Mutating a minibinder against an actinomycete carrier domain

The target was a carrier domain-containing protein from Actinomycetes, possibly just one domain of it, with this sequence: MNASPENAPSADERVLAVLRRTTLEIVPEVAPNSFTPERTLSDLGCNSIDRAEIVTLTMEELDIAVPVHEFHQGMDIGTLAALMRKQL

The starting design was a 92-residue minibinder: SLLDPGIRQELEDVIEYGYGVHDELAAEKAGNEEAAASLGWLEDILQDSEAFVQELVDATDQTAEEVNAAGRRLIATLKAFIALVIHYIRHQ

Predicted structure:
């Protein structure tokens, strides 16, 4: 199998996939179809503790370092993913 | 309470440690806007953690196993996040 877009996610898709998987592992109550760029993790029912765990585990898996001050409670998933992608 | 007293004590200890770290770094980095943002998130997490510990203490719709697993998970998250905040404030 070659590394076509269908079988190899873009950097954007990889960041979103790790964020989504980590979020569902930490807060299994989240409906998978509610994980969209327009929503915040808070909207999905993630409290500040959940968000800290999700962000730290995602950064660890992606092997990136985003300064903690860059993250805000009201940041939507699309913006969060873009911030993380910038560090790849 | 379904929450193991040892786990409750460790939660209280790590939260107290977190507030100590917060106060120390706030004094060390007074006037630094980036540090203030990181410390603000830490403070929010510590406040939410106190509320969550009370929620575990009061839990009636979960098993002891579920309550104590949640407590241990919170301990790990707090330790990791406190370490991350220290790292970024002192090395960034």
């Amino acid at each position: 199998m070659n590394a076509s877009p269908e079988n190899a996610p873009s950097a954007d898709e990889r960041v979103l996939a790790v964020l989504r998987r980590t979020t569902l592992e930490i807060v299994p109550e989240v409906a998978p179809n509610s994980f969209t760029p327009e929503r915040t993790l808070s909207d999905l029912g993630c409290n500040s503790i959940d968000r800290a765990e999700i962000v730290t585990l995602t950064m660890e898996e992606l092997d990136i370092a985003v300064p903690v001050h860059e993250f805000h409670q009201g940041m939507d998933i699309g913006t969060l993913a873009a911030l993380m992608r910038k560090q790849l | 309470s379904l929450l193991d007293p040892g786990i409750r004590q460790e939660l209280e200890d790590v939260i107290e440690y977190g507030y100590g770290v917060h106060d120390e770094l706030a004094a060390e980095k007074a006037g630094n806007e980036e540090a203030a943002a990181s410390l603000g998130w830490l403070e929010d997490i510590l406040q939410d953690s106190e509320a969550f510990v009370q929620e575990l203490v009061d839990a009636t719709d979960q098993t002891a196993e579920e309550v104590n697993a949640a407590g241990r998970r919170l301990i790990a998250t707090l330790k990791a996040f406190i370490a991350l905040v220290i790292h970024y404030i002192r090395h960034q």

The site was mostly helical. On the target, Ser48, Ile49, Arg51, Ala52, Glu53 and Thr56 formed a stretch of mixed polar and nonpolar surface, next to a largely hydrophobic patch from Ala65 to Phe71. The binder's second helix set Trp41 between these regions, with Ile45 and Asp48 near target Ser48, and Glu34 and Ser38 near target His69. Its third helix ran from Arg73, beside target Glu53, past Phe81 to Tyr88, which lay over the hydrophobic patch.

All structures and binding outcomes here are computed predictions, with no affinity measurements behind them. Each trial applied mutations chosen by a script to the best design so far.

In trial 1, W41F made the design far less likely to bind, by the model. Binder Trp41 had rested against target Arg51, Ala52, Val55, Val68 and Phe71, and with phenylalanine there was no reliable pose. The starting interface may have depended on the reach of the larger ring.

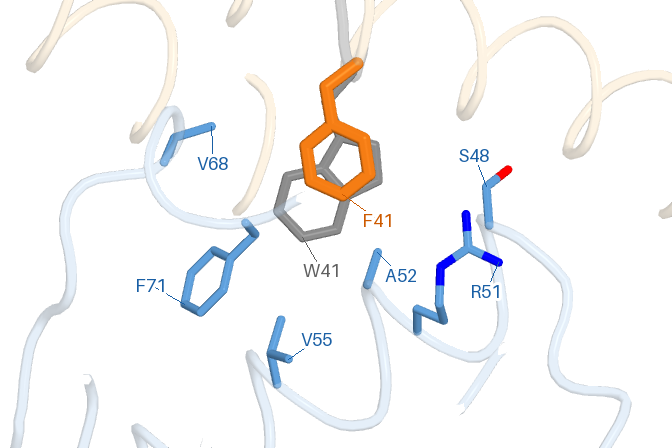
W41F beside target Arg51, Ala52, Val55, Val68 and Phe71, with the old side chain in gray, the new one in orange and target residues in blue. Each close-up shows one of several predicted models, with close polar atoms joined by dashes; the text follows the consensus of the predictions, so the two can differ.

Trial 2 tested D48S, and predicted binding became far less likely. Binder Asp48 had made a hydrogen bond to target Ser48 and leaned on Ile49. Serine can also form hydrogen bonds, but it is shorter and uncharged. The variant could not be placed with confidence, so the cause stayed unclear.

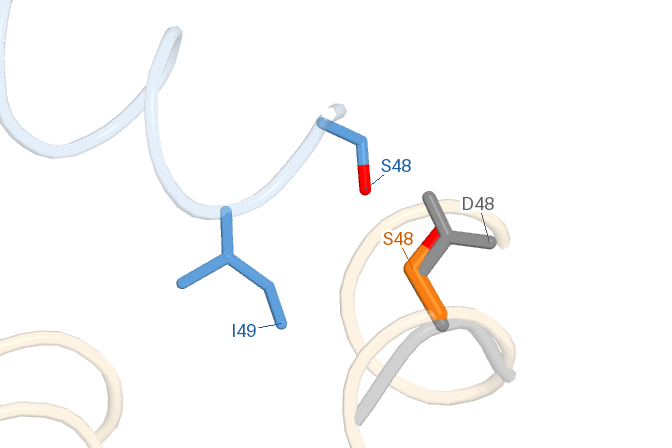
D48S near target Ser48 and Ile49, with the variant laid onto the earlier design's pose.

With R73K, trial 3 was less likely to bind, according to the model. Binder Arg73 had formed a salt bridge with target Glu53, whereas the lysine variant had no clear docking position. Since lysine keeps the positive charge, arginine's longer reach or broad hydrogen-bonding tip may have mattered.

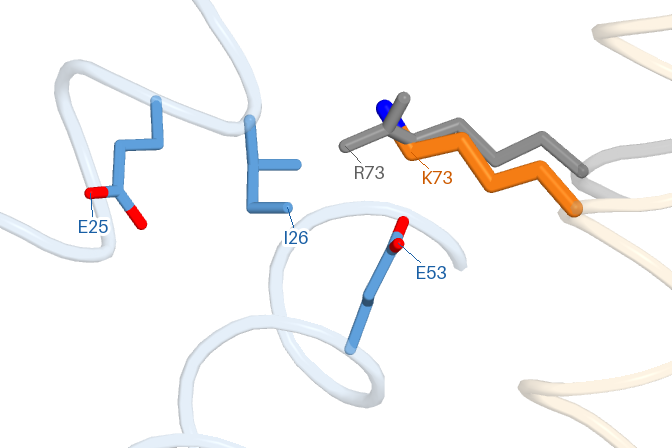
R73K with target Glu25, Ile26 and Glu53.

D44L, in trial 4, left the modelled chance of binding about the same and was not kept. Binder Asp44 only grazed target Ser48, and so did leucine. The new hydrophobic side chain apparently found little to bury itself against at this edge of the site.

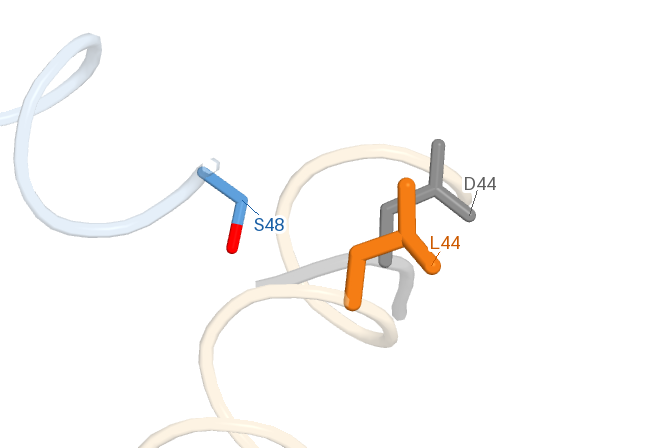
D44L next to target Ser48.

Trial 5 combined E34L+S38L+R73A, which the model judged less likely to bind. Binder Glu34 had touched target His69, Ser38 had touched target Val68 and hydrogen-bonded to the His69 backbone, and Arg73 had paired with target Glu53. The nonpolar replacements could supply neither the hydrogen bond nor the salt bridge, but the pose was uncertain and no single mutation could be blamed.

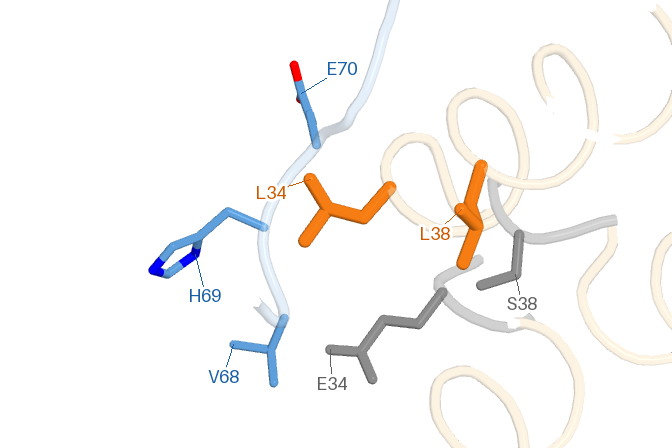
S38L and E34L near target Val68, His69 and Glu70.

E34R+R73V+Y88F, in trial 6, also lowered the predicted likelihood of binding. It reversed a charge beside target His69, removed the partner of target Glu53 and took the hydroxyl off binder Tyr88. No dependable pose emerged. Losing Arg73 was a plausible contributor, given trial 3.

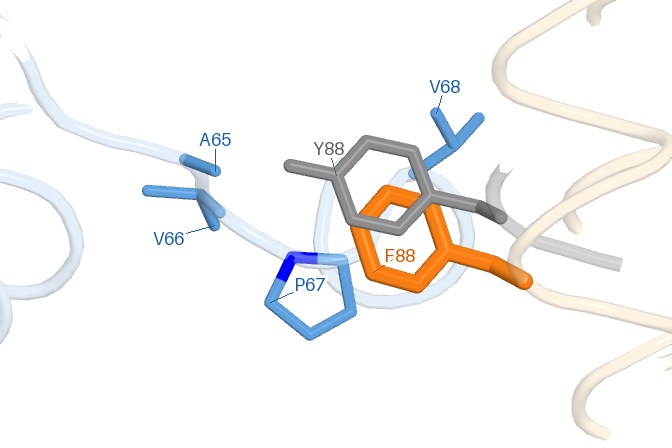
Y88F beside target Ala65, Val66, Pro67 and Val68.

Trial 7 made Y88S, and the model found the design far more likely to bind. Binder Tyr88 had spread over target Ala65, Val66, Pro67 and Val68. Serine kept only the Pro67 and Val68 contacts, but added a hydrogen bond to the Val68 backbone. Elsewhere, binder Ala37 lost touch with target His69, and Trp41 with target Val55. A small side chain bonded to the backbone seemed to suit this spot better than a bulky ring. This became the best design so far.

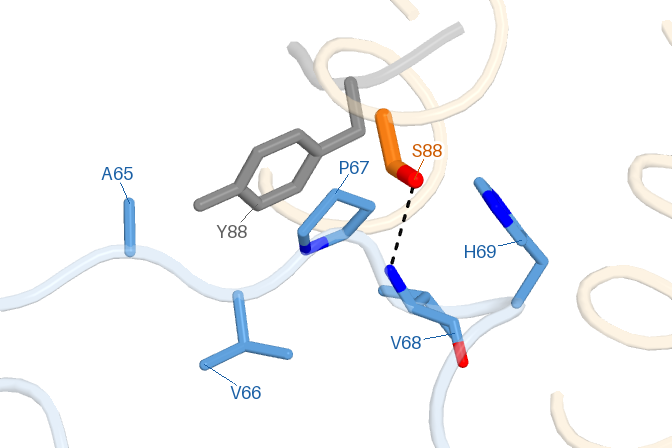
Y88S with the target stretch from Ala65 to His69.

Building on it, trial 8 added E34P+I45V+D48G and was far more likely to bind, by the model. Binder Pro34 touched target His69, as glutamate had. Val45 held on to target Ser48 and Ile49 but no longer reached Ala52. Gly48 gave up the hydrogen bond to target Ser48 and only brushed Ile49, while Trp41 regained target Val55. Smaller side chains, or less negative charge facing an acidic target, may have helped, though the contacts singled out no cause. All three mutations were carried forward.

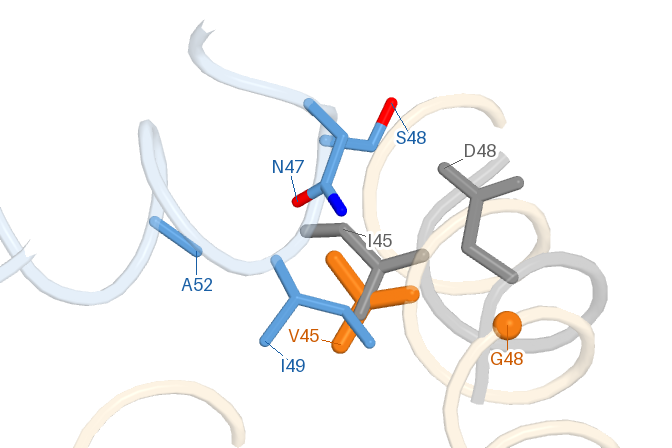
I45V and D48G near target Asn47, Ser48, Ile49 and Ala52.

After P34Y in trial 9, predicted binding was about as likely as before. Tyrosine lay against target His69 just as proline had, suggesting that an aromatic ring added little there. The best design so far kept Pro34.

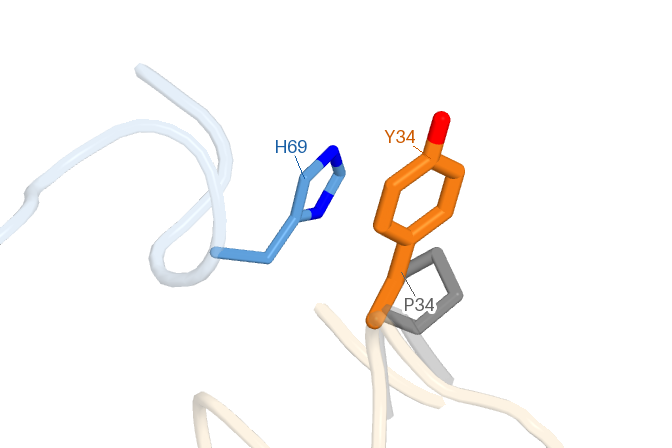
P34Y next to target His69.

Trial 10, D44N, came out far less likely to bind in the model. Both aspartate and asparagine made only glancing contact with target Ser48, and binder Trp41 gained a hydrogen bond to that serine. These contacts did not explain the drop. Nor did the lost charge alone, since leucine had been tolerated here in the starting design.

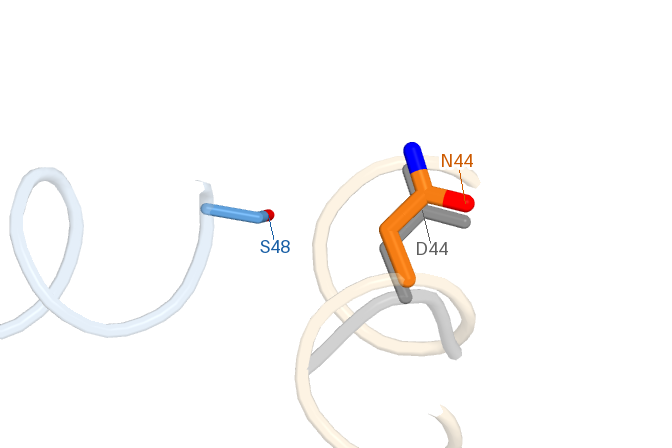
D44N next to target Ser48.

Q92I, in trial 11, made no real difference to the computed likelihood of binding. The binder's last residue shifted from target Pro67 to His69, while binder Phe81 picked up target Thr56 and Ser88 picked up target Pro67. The chain end seemed able to trade contacts at little cost or benefit, and Gln92 stayed.

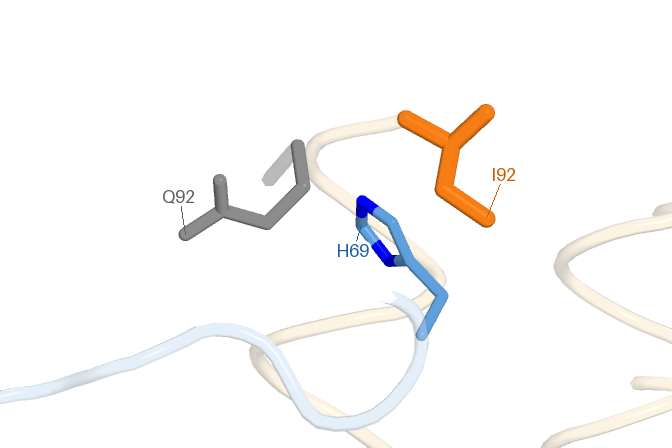
Q92I near target His69, with the old binder laid onto the new pose.

In trial 12, L74I+F81Y+V85M left the design far less likely to bind, by the model. Binder Leu74 had only skimmed target Ile49, but Phe81 had pressed against target Ala52 and Val68, and Val85 also met Val68. The variant had no trustworthy pose. An added hydroxyl and a longer methionine might have crowded this hydrophobic region, though the effects could not be separated.

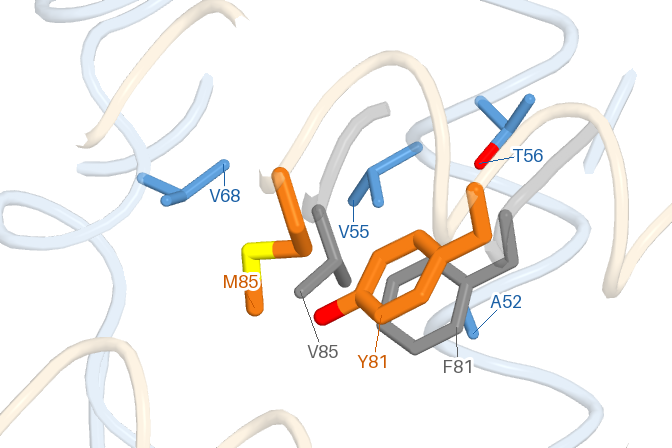
F81Y and V85M with target Ala52, Val55, Thr56 and Val68.

Trial 13 took F81Y alone, and predicted binding was again far less likely. Tyrosine kept target Ala52 but lost Val68. Binder Trp41 also lost its hydrogen bond to the target Ser48 backbone and its contacts with Ala52 and Val55. New contacts from binder Ser38 to target His69 and from Ser88 to target Pro67 did not compensate. The hydroxyl probably fitted poorly in this nonpolar spot, which could have been enough to account for trial 12.

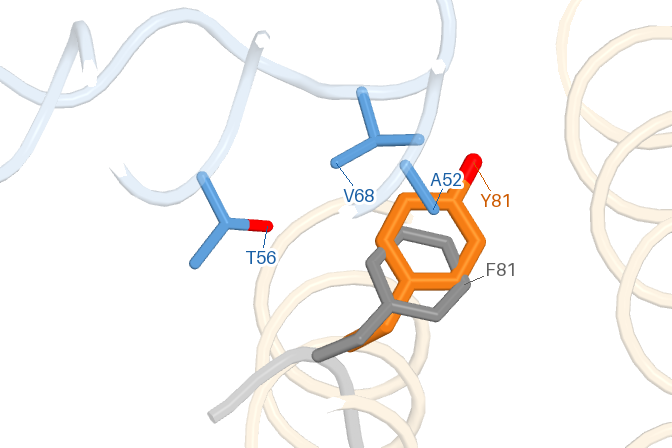
F81Y beside target Ala52, Thr56 and Val68.

The model rated trial 14, P34A+D44N+V85A, far less likely to bind. The alanines trimmed side chains that had touched target His69 and Val68, and the binder's position became uncertain. D44N had already caused a large drop by itself, so this said little about either alanine.

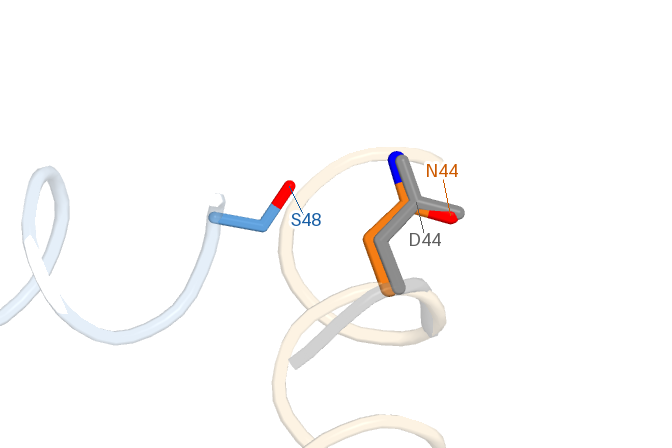
D44N near target Ser48, with the variant laid onto the earlier design's pose.

Trial 15 paired P34N+W41F and was more likely to bind, by the model. Binder Asn34 stayed against target His69. Phe41 kept target Arg51, Ala52 and Phe71, giving up Val55, Val68 and the hydrogen bond to the Ser48 backbone. Binder Ala37 regained target His69, while Val45 lost target Ile49. W41F had been very costly in trial 1, so its effect apparently depended on its surroundings, whether Asn34 or the mutations kept in between. The pair entered the best design so far.

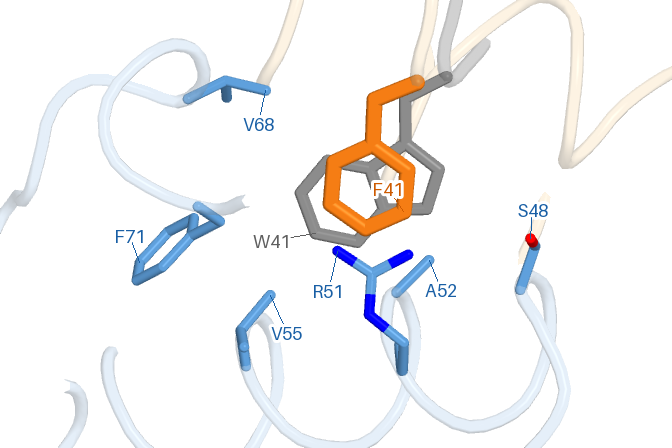
W41F among target Ser48, Arg51, Ala52, Val55, Val68 and Phe71.

With N34Q+S38Q+L74E in trial 16, the predicted chance of binding fell sharply, and no convincing pose remained. Glutamine may have been too long to reproduce the hydrogen bond from binder Ser38 to the target His69 backbone. Glutamate also put a charge where binder Leu74 had met the hydrophobic target Ile49. Either could have hurt, as could the change at position 34.

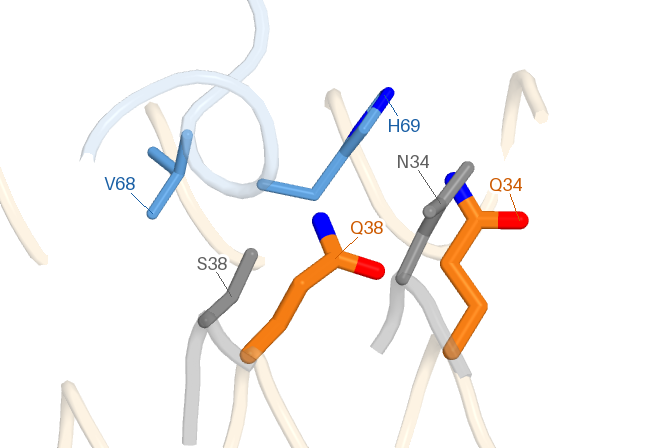
S38Q and N34Q near target Val68 and His69.

V45K+T77S, in trial 17, was far less likely to bind, according to the model. Binder Val45 had sat against target Ser48 and Thr77 against target Glu53, and the variant could not be reliably docked. A long, charged lysine may not have fitted where valine did, and serine lacked threonine's methyl group, but neither was tested alone.

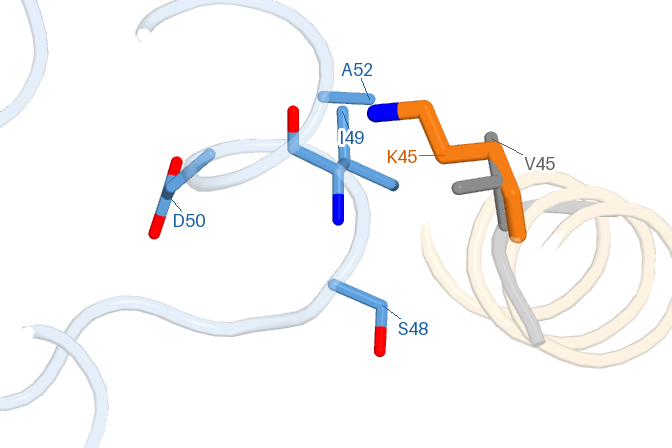
V45K near target Ser48, Ile49, Asp50 and Ala52, with the variant laid onto the earlier design's pose.

Trial 18 introduced F81L, which made modelled binding far less likely. Where binder Phe81 had packed against target Ala52 and Val68, leucine only grazed Ala52 and Thr56. Binder Val45 and Thr77 gained contact with target Ala52, and binder Phe52 with target Ile49, but Phe41 lost target Arg51. Leucine seemed too small to fill the ring's place.

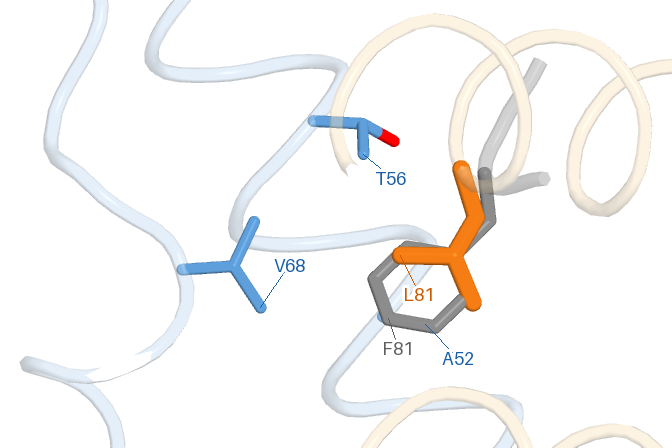
F81L beside target Ala52, Thr56 and Val68.

The best design overall came from trial 15 and carried E34N+W41F+I45V+D48G+Y88S. By the model, it was far more likely to bind than the start, and its interface was predicted with confidence. Its sequence was: SLLDPGIRQELEDVIEYGYGVHDELAAEKAGNENAAASLGFLEDVLQGSEAFVQELVDATDQTAEEVNAAGRRLIATLKAFIALVIHSIRHQ

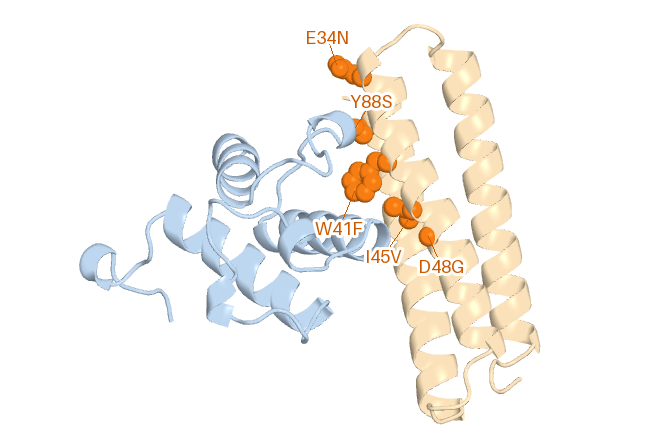
The final complex, with the target in pale blue, the binder in pale orange and the side chains that differ from the start as orange spheres.

For this target, the predictions favored a hydrophobic centre flanked by well-placed polar contacts. The clearest preference was for phenylalanine at binder position 81, spanning target Ala52 and Val68, with binder Leu84 and Val85 also covering Val68. Position 41 held an aromatic ring against target Arg51, Ala52 and Phe71, and whether phenylalanine could stand in for tryptophan depended on the rest of the design. Around that centre, binder Ser38 and Ser88 hydrogen-bonded to the target backbone at His69 and Val68, and Arg73 paired with target Glu53.

Near target Ser48 and Ile49, the predictions favored compact Val45 and Gly48 as part of a combined change, although serine at 48 had fared badly in the starting design, so small size alone was no guarantee. Binder positions 34 and 92 tolerated some variety. The changes to avoid, by the model, were tyrosine or leucine at 81, a return to bulky tyrosine at 88, replacement of Arg73 and asparagine at 44. Larger residues at 38 and charges at 45 or 74 also looked unfavorable, but were seen only alongside other mutations.